The target is a bacterial peptidase S24 LexA-like protein.

Target sequence: MQMNEIIDKLKFILQKEGIKNAKDSDVAKTLNIKSDTFYSMKFRNSIPYKQILQFLNERNININTFFYENSLENNSTSLDLNYNILKYYDINASMGGGALNDNISFSEVVIDEKLSDFFGSKDCDIIPCIGDSMEPEIKDDSLCLVDKSKNFKEGGVFAVNTRDGLFIKQVFKSNKGGVYLHSFNLSYADVHYQNGDFLIVGKVVGTISRI

Starting binder sequence: SDNEKRYEKGGMSYYLIVDEDENKVIIILGLMDFVYNPKKETLRSFNMFSEKQSEEEADNAQLALMTDEEKEDMIEVAREVYKEVMKIVKEKEQ

In silico complex, binder last:
Amino acid sequence: MQMNEIIDKLKFILQKEGIKNAKDSDVAKTLNIKSDTFYSMKFRNSIPYKQILQFLNERNININTFFYENSLENNSTSLDLNYNILKYYDINASMGGGALNDNISFSEVVIDEKLSDFFGSKDCDIIPCIGDSMEPEIKDDSLCLVDKSKNFKEGGVFAVNTRDGLFIKQVFKSNKGGVYLHSFNLSYADVHYQNGDFLIVGKVVGTISRI
Amino acid sequence: SDNEKRYEKGGMSYYLIVDEDENKVIIILGLMDFVYNPKKETLRSFNMFSEKQSEEEADNAQLALMTDEEKEDMIEVAREVYKEVMKIVKEKEQ
């Protein structure tokens, strides 16, 4: 289902609740999403499933009825929205490949408050570091804790979403505009991305490695 | 729609969304997101993956990577699109 179709269904529900001529901004407010983020999600067809499920649960609206018209009535389900906060990205991220990154999926992981305090961050996701491009500093198959609230600092290690994939790299500004993504393993060449061809997702603030 | 425009400048392709309710312009440049405040004539970036809700917690990482020329281009594009869209909006409200 497309984000536009979801927005139309949410507007219909809000209008039944008394909001005349419901707008995109009314949907954003009801879902507790900043308007900036909401408009970007709409453009990118990025669906805020957590917020939608919370909305449906608060109103006791059946998920199957909302997503599928004429669903079987005996498929009514009560949602438990007791999700905990971290996204674990389940990706085959290419550390230097040309594979298209057209599907980013994740699962949610419960993390103890003591562990969050140890890393000094409450807005983290977990991104696996696949490959040896950041060795020896970050071992292959380590889990990276990525803080999405940290600002850019020259030479820091970041999770970077690009047209070529989601990478864990050291990031430097380019004199030609954009950035160079630098691998700690010097057998890997730096890669340049122009502004607009990448997104700094967040800063790596910690790693978890197997021995 | 009347509140959305594509714009080319400086070799970059922008998609702009005027949020008339909050009086701001969302600027999409490829994978990057920015917001122009027409009253203050300022830019900020944001990270749509973050669940932060306050402007004090706004992510400025993308903006820190832009050159002064790129920032000036974004402001000029956003200002022009804002004026065009708000003229249409005012005409419809009358």

Every structure and binding outcome here comes from prediction, and nothing has been measured.

The first variant combines F46M and L65Q. Binder F46 lies on a strand against target D36 and S40, while L65, on the first helix, nestles among target F152, K173, V179, F198 and I200. The pair is predicted to be severely damaging. No reliable complex emerges, and the two mutations' effects can't be separated here.

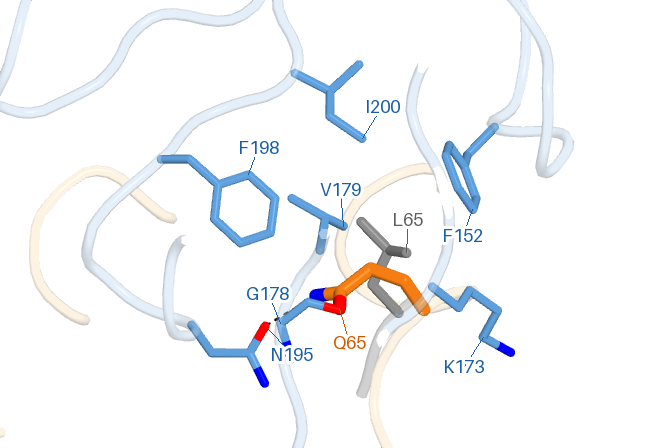
L65Q near target F152, V179, F198 and I200, with the old side chain gray, the new one orange and target residues blue. In every panel, a dashed line is a polar contact in that particular model; the description keeps to bonds found in a majority of the models.

Again from the starting design, F46N replaces the ring touching target D36 and S40, and M48Q replaces a loop methionine resting on target R44. This is predicted to be highly damaging, leaving the binder's placement uncertain. Both amides give up nonpolar surface, which may be the cost.

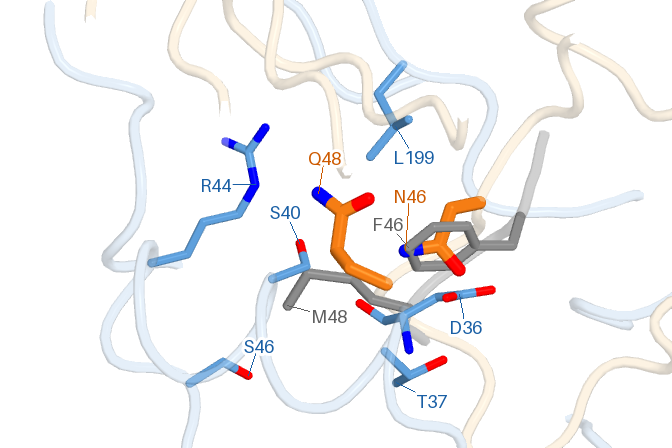
M48Q and F46N near target D36, S40 and R44.

D21E lengthens a binder loop residue that hydrogen-bonds to target S25. It is predicted to be tolerated. Glutamate keeps both the charge and the bond, which probably explains why little changes. The starting design remains the template, meaning the best design so far.

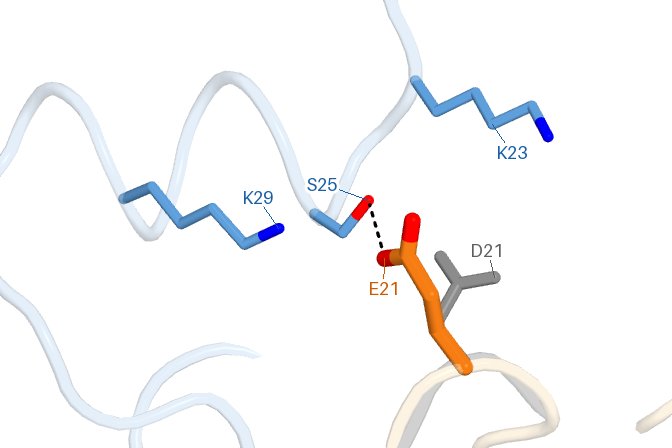
D21E beside target K23, S25 and K29.

Next come I28F, at a strand position touching target F43, and M48Y, at the loop position against target R44. Together they are predicted to be advantageous, and both enter the template. F28 now covers target S40 as well as F43, and Y48 spans target R44 and L199. Elsewhere, binder E4 gains a salt bridge to target K42, while binder M32 loses its backbone bond to target R44. The larger rings plausibly fill the interface better, though neither can be credited alone.

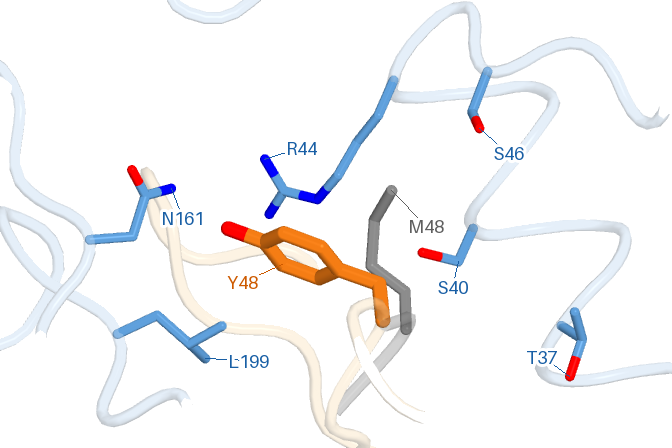
M48Y with target R44, S46 and L199.

D33N alters a strand aspartate that hydrogen-bonds to target S40 and forms a salt bridge with target R44. It comes with S50V, at a loop serine bonded to target D123. The variant is predicted to be strongly damaging. N33 retains just a hydrogen bond to target R44, and V50 leans on target K148 instead of bonding to D123. Losing the charge pair, the hydroxyl or both is the likely cause.

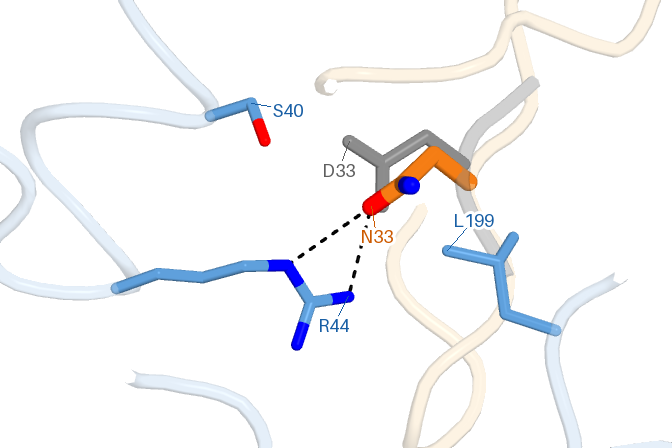
D33N next to target S40, R44 and L199.

L65Q now appears alone, replacing the leucine surrounded by target F152, K173, V179, F198 and I200. It is predicted to be very damaging, and no dependable binding mode is found. The likely problem is burying an amide in a mostly hydrophobic pocket. This mutation could account for the first variant's result without any contribution from F46M.

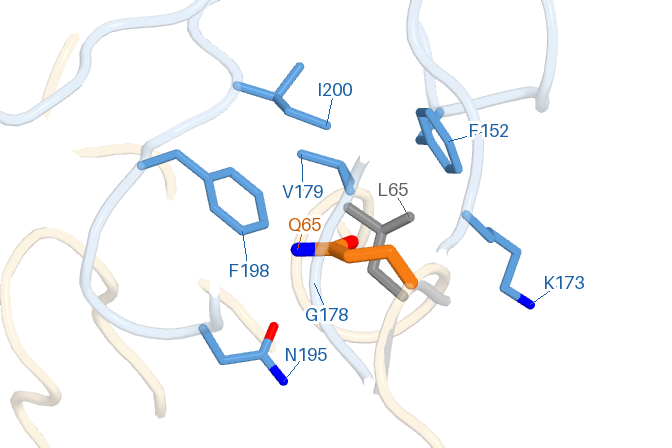
L65Q among target F152, K173, V179, F198 and I200.

L65N puts a shorter amide in place of the same pocket leucine. The predicted effect is again severely damaging, with the complex unresolved. Asparagine is close to leucine in size and branching, so polarity looks like a better explanation than length.

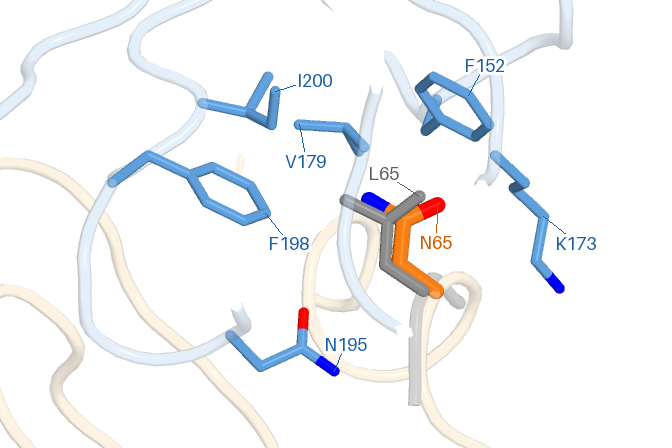
L65N laid onto the earlier design's pose, near target F152, V179, F198 and I200.

The next variant pairs L31P with S50D. Binder L31 sits in a loop against target T162, D197 and F198 and shares a backbone hydrogen bond with target G196, while binder S50 bonds to target D123. The combination is predicted to be highly damaging and gives no trustworthy structure of the complex. Proline lacks a backbone NH and could distort the loop, and aspartate could repel target D123. Either might be enough.

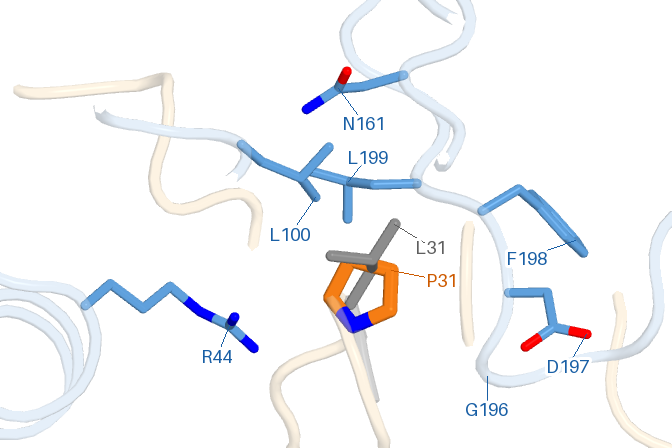
L31P near target G196, D197 and F198.

E22A trims a loop glutamate touching target S35, and L65R swaps the leucine in the target's F152 pocket for arginine. This is predicted to be strongly damaging, and the binder can't be placed with confidence. A long, charged side chain in that pocket is the natural suspect given the amide results, although E22A is not tested separately.

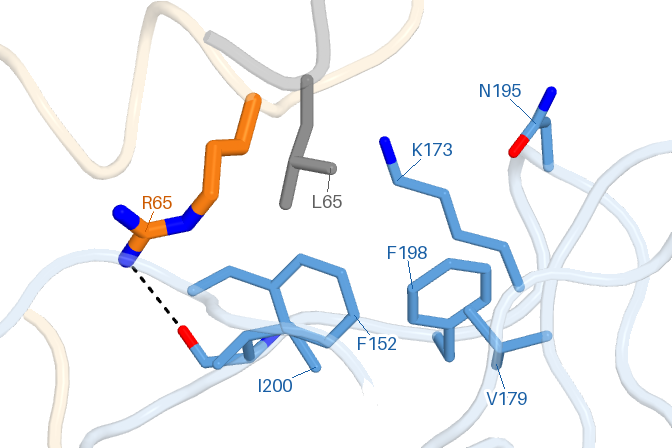
L65R among target F152, K173, F198 and I200.

N47S and Y48I change neighboring loop residues. The asparagine hydrogen-bonds to the backbone of target V201, and the tyrosine lies across target R44 and L199. The predicted outcome is very damaging, with no reliable contacts to inspect. Serine may be too short to reach the backbone, and isoleucine may fit poorly where a flat ring lay.

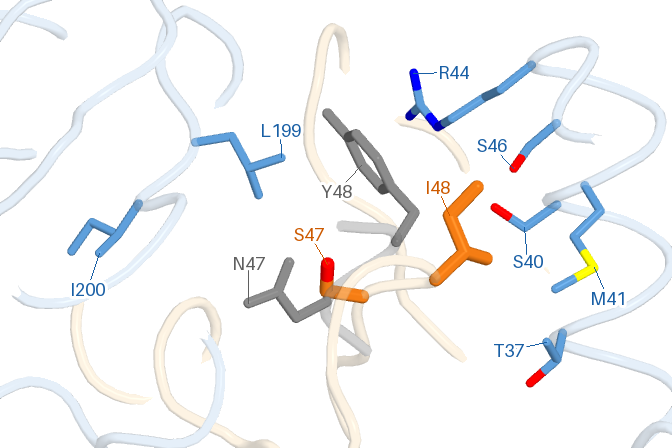
Y48I and N47S near target R44, L199 and I200.

F28Q replaces the ring against target S40 and F43, while N47Y replaces the asparagine bonded to target V201. The pair is predicted to be severely damaging, and no convincing arrangement of the chains results. Lost aromatic packing at binder position 28 and crowding at 47 are both plausible.

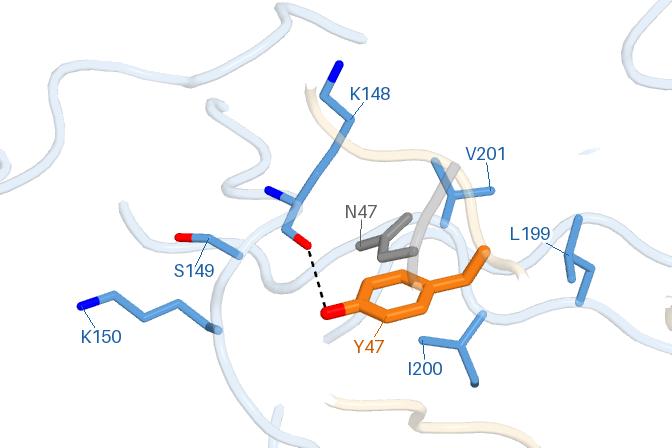
N47Y near target K148, I200 and V201.

Y48E and F49L act on adjacent loop aromatics. Y48 touches target R44 and L199, and F49 is surrounded by target Y89, I104, N161, L199 and V201. This variant is predicted to be highly damaging, with no settled binding mode. Any attraction between glutamate and target R44 apparently fails to make up for the packing the rings supply.

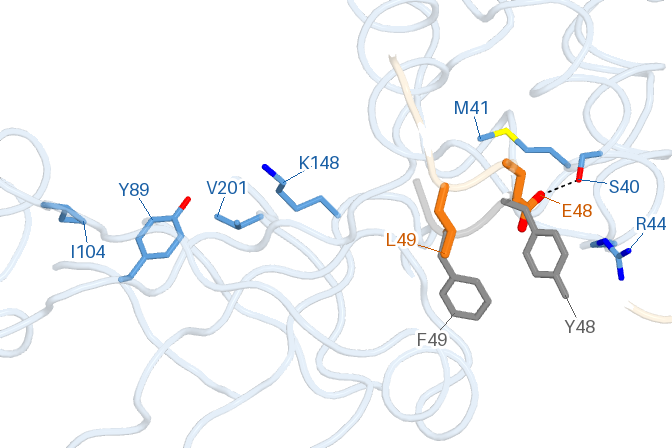
F49L and Y48E with target R44, Y89, I104 and V201.

V35T changes a strand valine resting on target D36, and A61I enlarges a first-helix alanine touching target I200. The pair is predicted to be advantageous and is carried into the template. T35 only grazes target D36, whereas I61 reaches target N151, F152 and F158 as well as I200. Fuller coverage of the hydrophobic patch beside binder L65 is a plausible reason, but this variant doesn't separate the mutations.

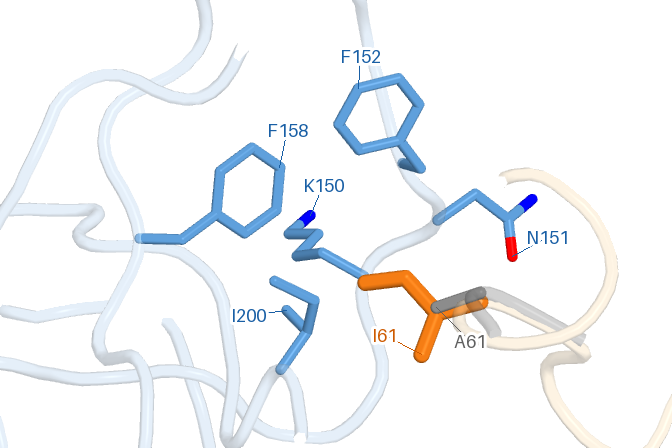
A61I among target N151, F152, F158 and I200.

L31Q replaces the leucine against target T162, D197 and F198, and T35R replaces the threonine skimming target D36. The variant is predicted to be damaging. Q31 keeps the backbone bond to target G196 and the contact with F198, but trades target T162 and D197 for N101 and L199. R35 forms a salt bridge with target D36, which loses its contact with binder F46. The new charge pair seemingly doesn't offset the disturbed packing.

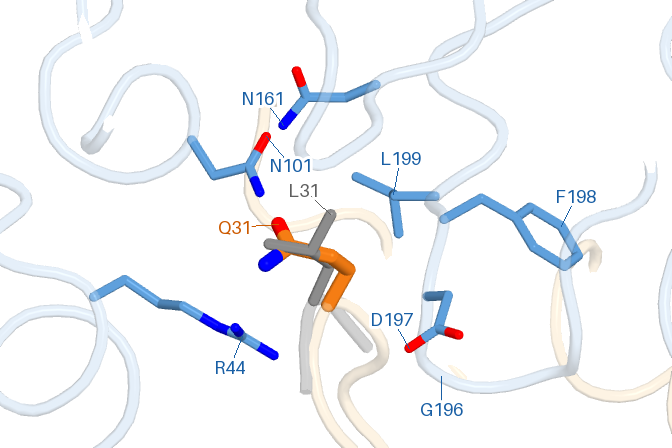
L31Q near target N101, G196, F198 and L199.

F46L alone replaces the strand phenylalanine lying on target D36, T37 and S40. It is predicted to be tolerated, so the template keeps F46. Leucine still touches target D36 and S40, suggesting that an aliphatic side chain can do this job about as well as a ring.

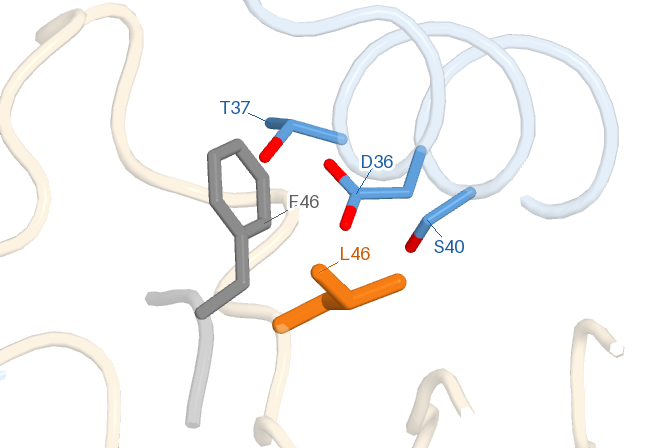
F46L beside target D36, T37 and S40.

L31R is a single mutation of the loop leucine that meets target T162, D197 and F198. It is predicted to be damaging. Yet arginine preserves those contacts and the backbone bond, and adds packing against target R163 and a salt bridge to target D102. The contacts don't explain the result, though partly burying a charge may carry a cost.

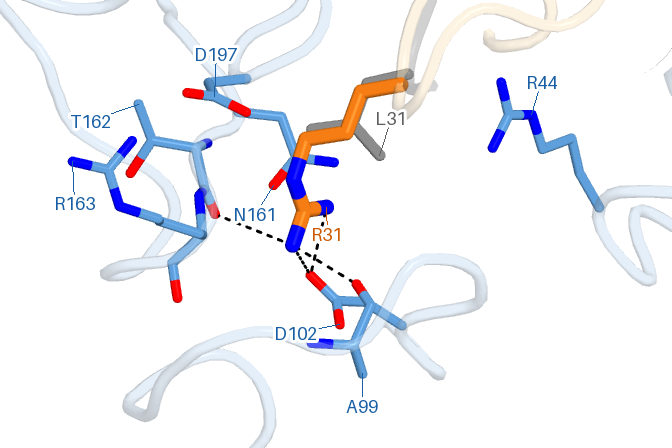
L31R near target D102, T162, R163 and D197.

D21E returns alongside T35V. In this template, binder D21 pairs with target K23 and hydrogen-bonds to target S25, while binder T35 makes glancing contact with target D36. The combination is predicted to be tolerated, and the template stays as it is. E21 keeps the hydrogen bond and moves its salt bridge to target K29, and V35 settles against target D36. Restoring valine seems to cost little, which hints that the earlier gain did not depend on threonine.

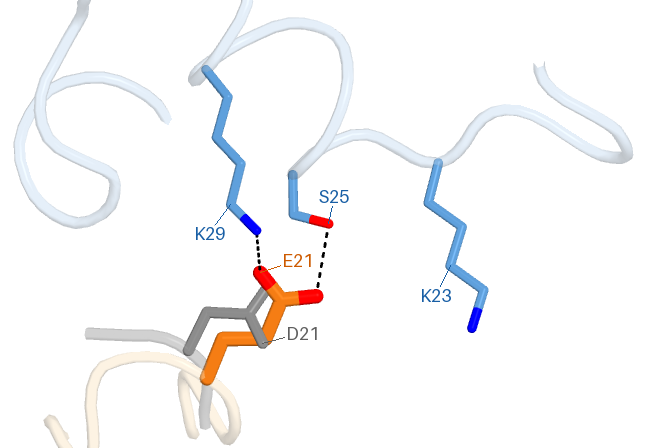
D21E with target K23, S25 and K29.

M32Q changes a strand methionine lying against target N195, G196 and F198. It is predicted to be advantageous and joins the template. Glutamine still rests on target N195 and G196, and now hydrogen-bonds to N195 and to the backbone of target G196 and F198. Its amide probably satisfies polar groups that the similarly sized methionine merely covered.

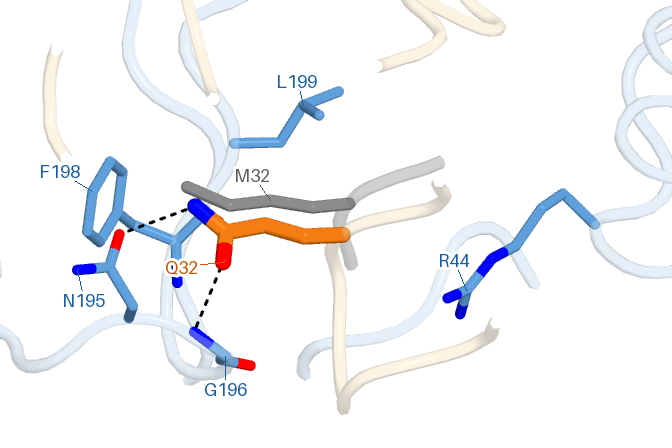
M32Q beside target N195, G196 and F198.

The best design overall carries I28F, M32Q, V35T, M48Y and A61I. Together these are predicted to be highly advantageous over the start, and the interface is modelled with confidence.

Final binder sequence: SDNEKRYEKGGMSYYLIVDEDENKVIIFLGLQDFTYNPKKETLRSFNYFSEKQSEEEADNIQLALMTDEEKEDMIEVAREVYKEVMKIVKEKEQ

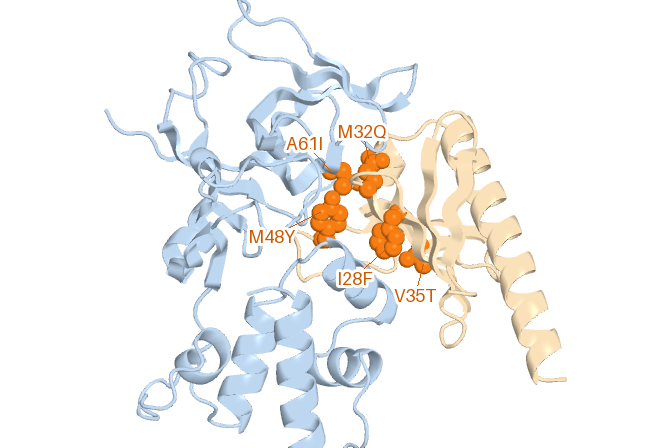
The whole final complex, with the target pale blue, the binder pale orange and side chains that differ from the start as orange spheres.

For this target, the predictions favor hydrophobic side chains on the patch around target F152 and I200. Binder L65 is the clearest case, since either amide there is severely damaging by itself, and I61 extends the same packing. They also favor leucine at binder position 31 and aromatics at 28, 48 and 49, facing target F43, R44 and Y89 respectively, although the evidence for the rings comes from paired mutations.

Polar residues are favored where they have a specific partner. Binder Q32 bonds to the target's N195 to F198 stretch and is the one improvement isolated by a single mutation. Paired mutations also support keeping binder D33 for target R44, binder N47 for the backbone of target V201, and binder S50 for target D123. Conservative swaps appear acceptable at binder positions 21, 35 and 46.

The predictions argue against polar or charged residues at binder position 65, replacing L31, and removing the interface rings at 28, 48 and 49. They also caution against judging a mutation by a new salt bridge, since both variants that gain one through an introduced arginine are predicted to be damaging.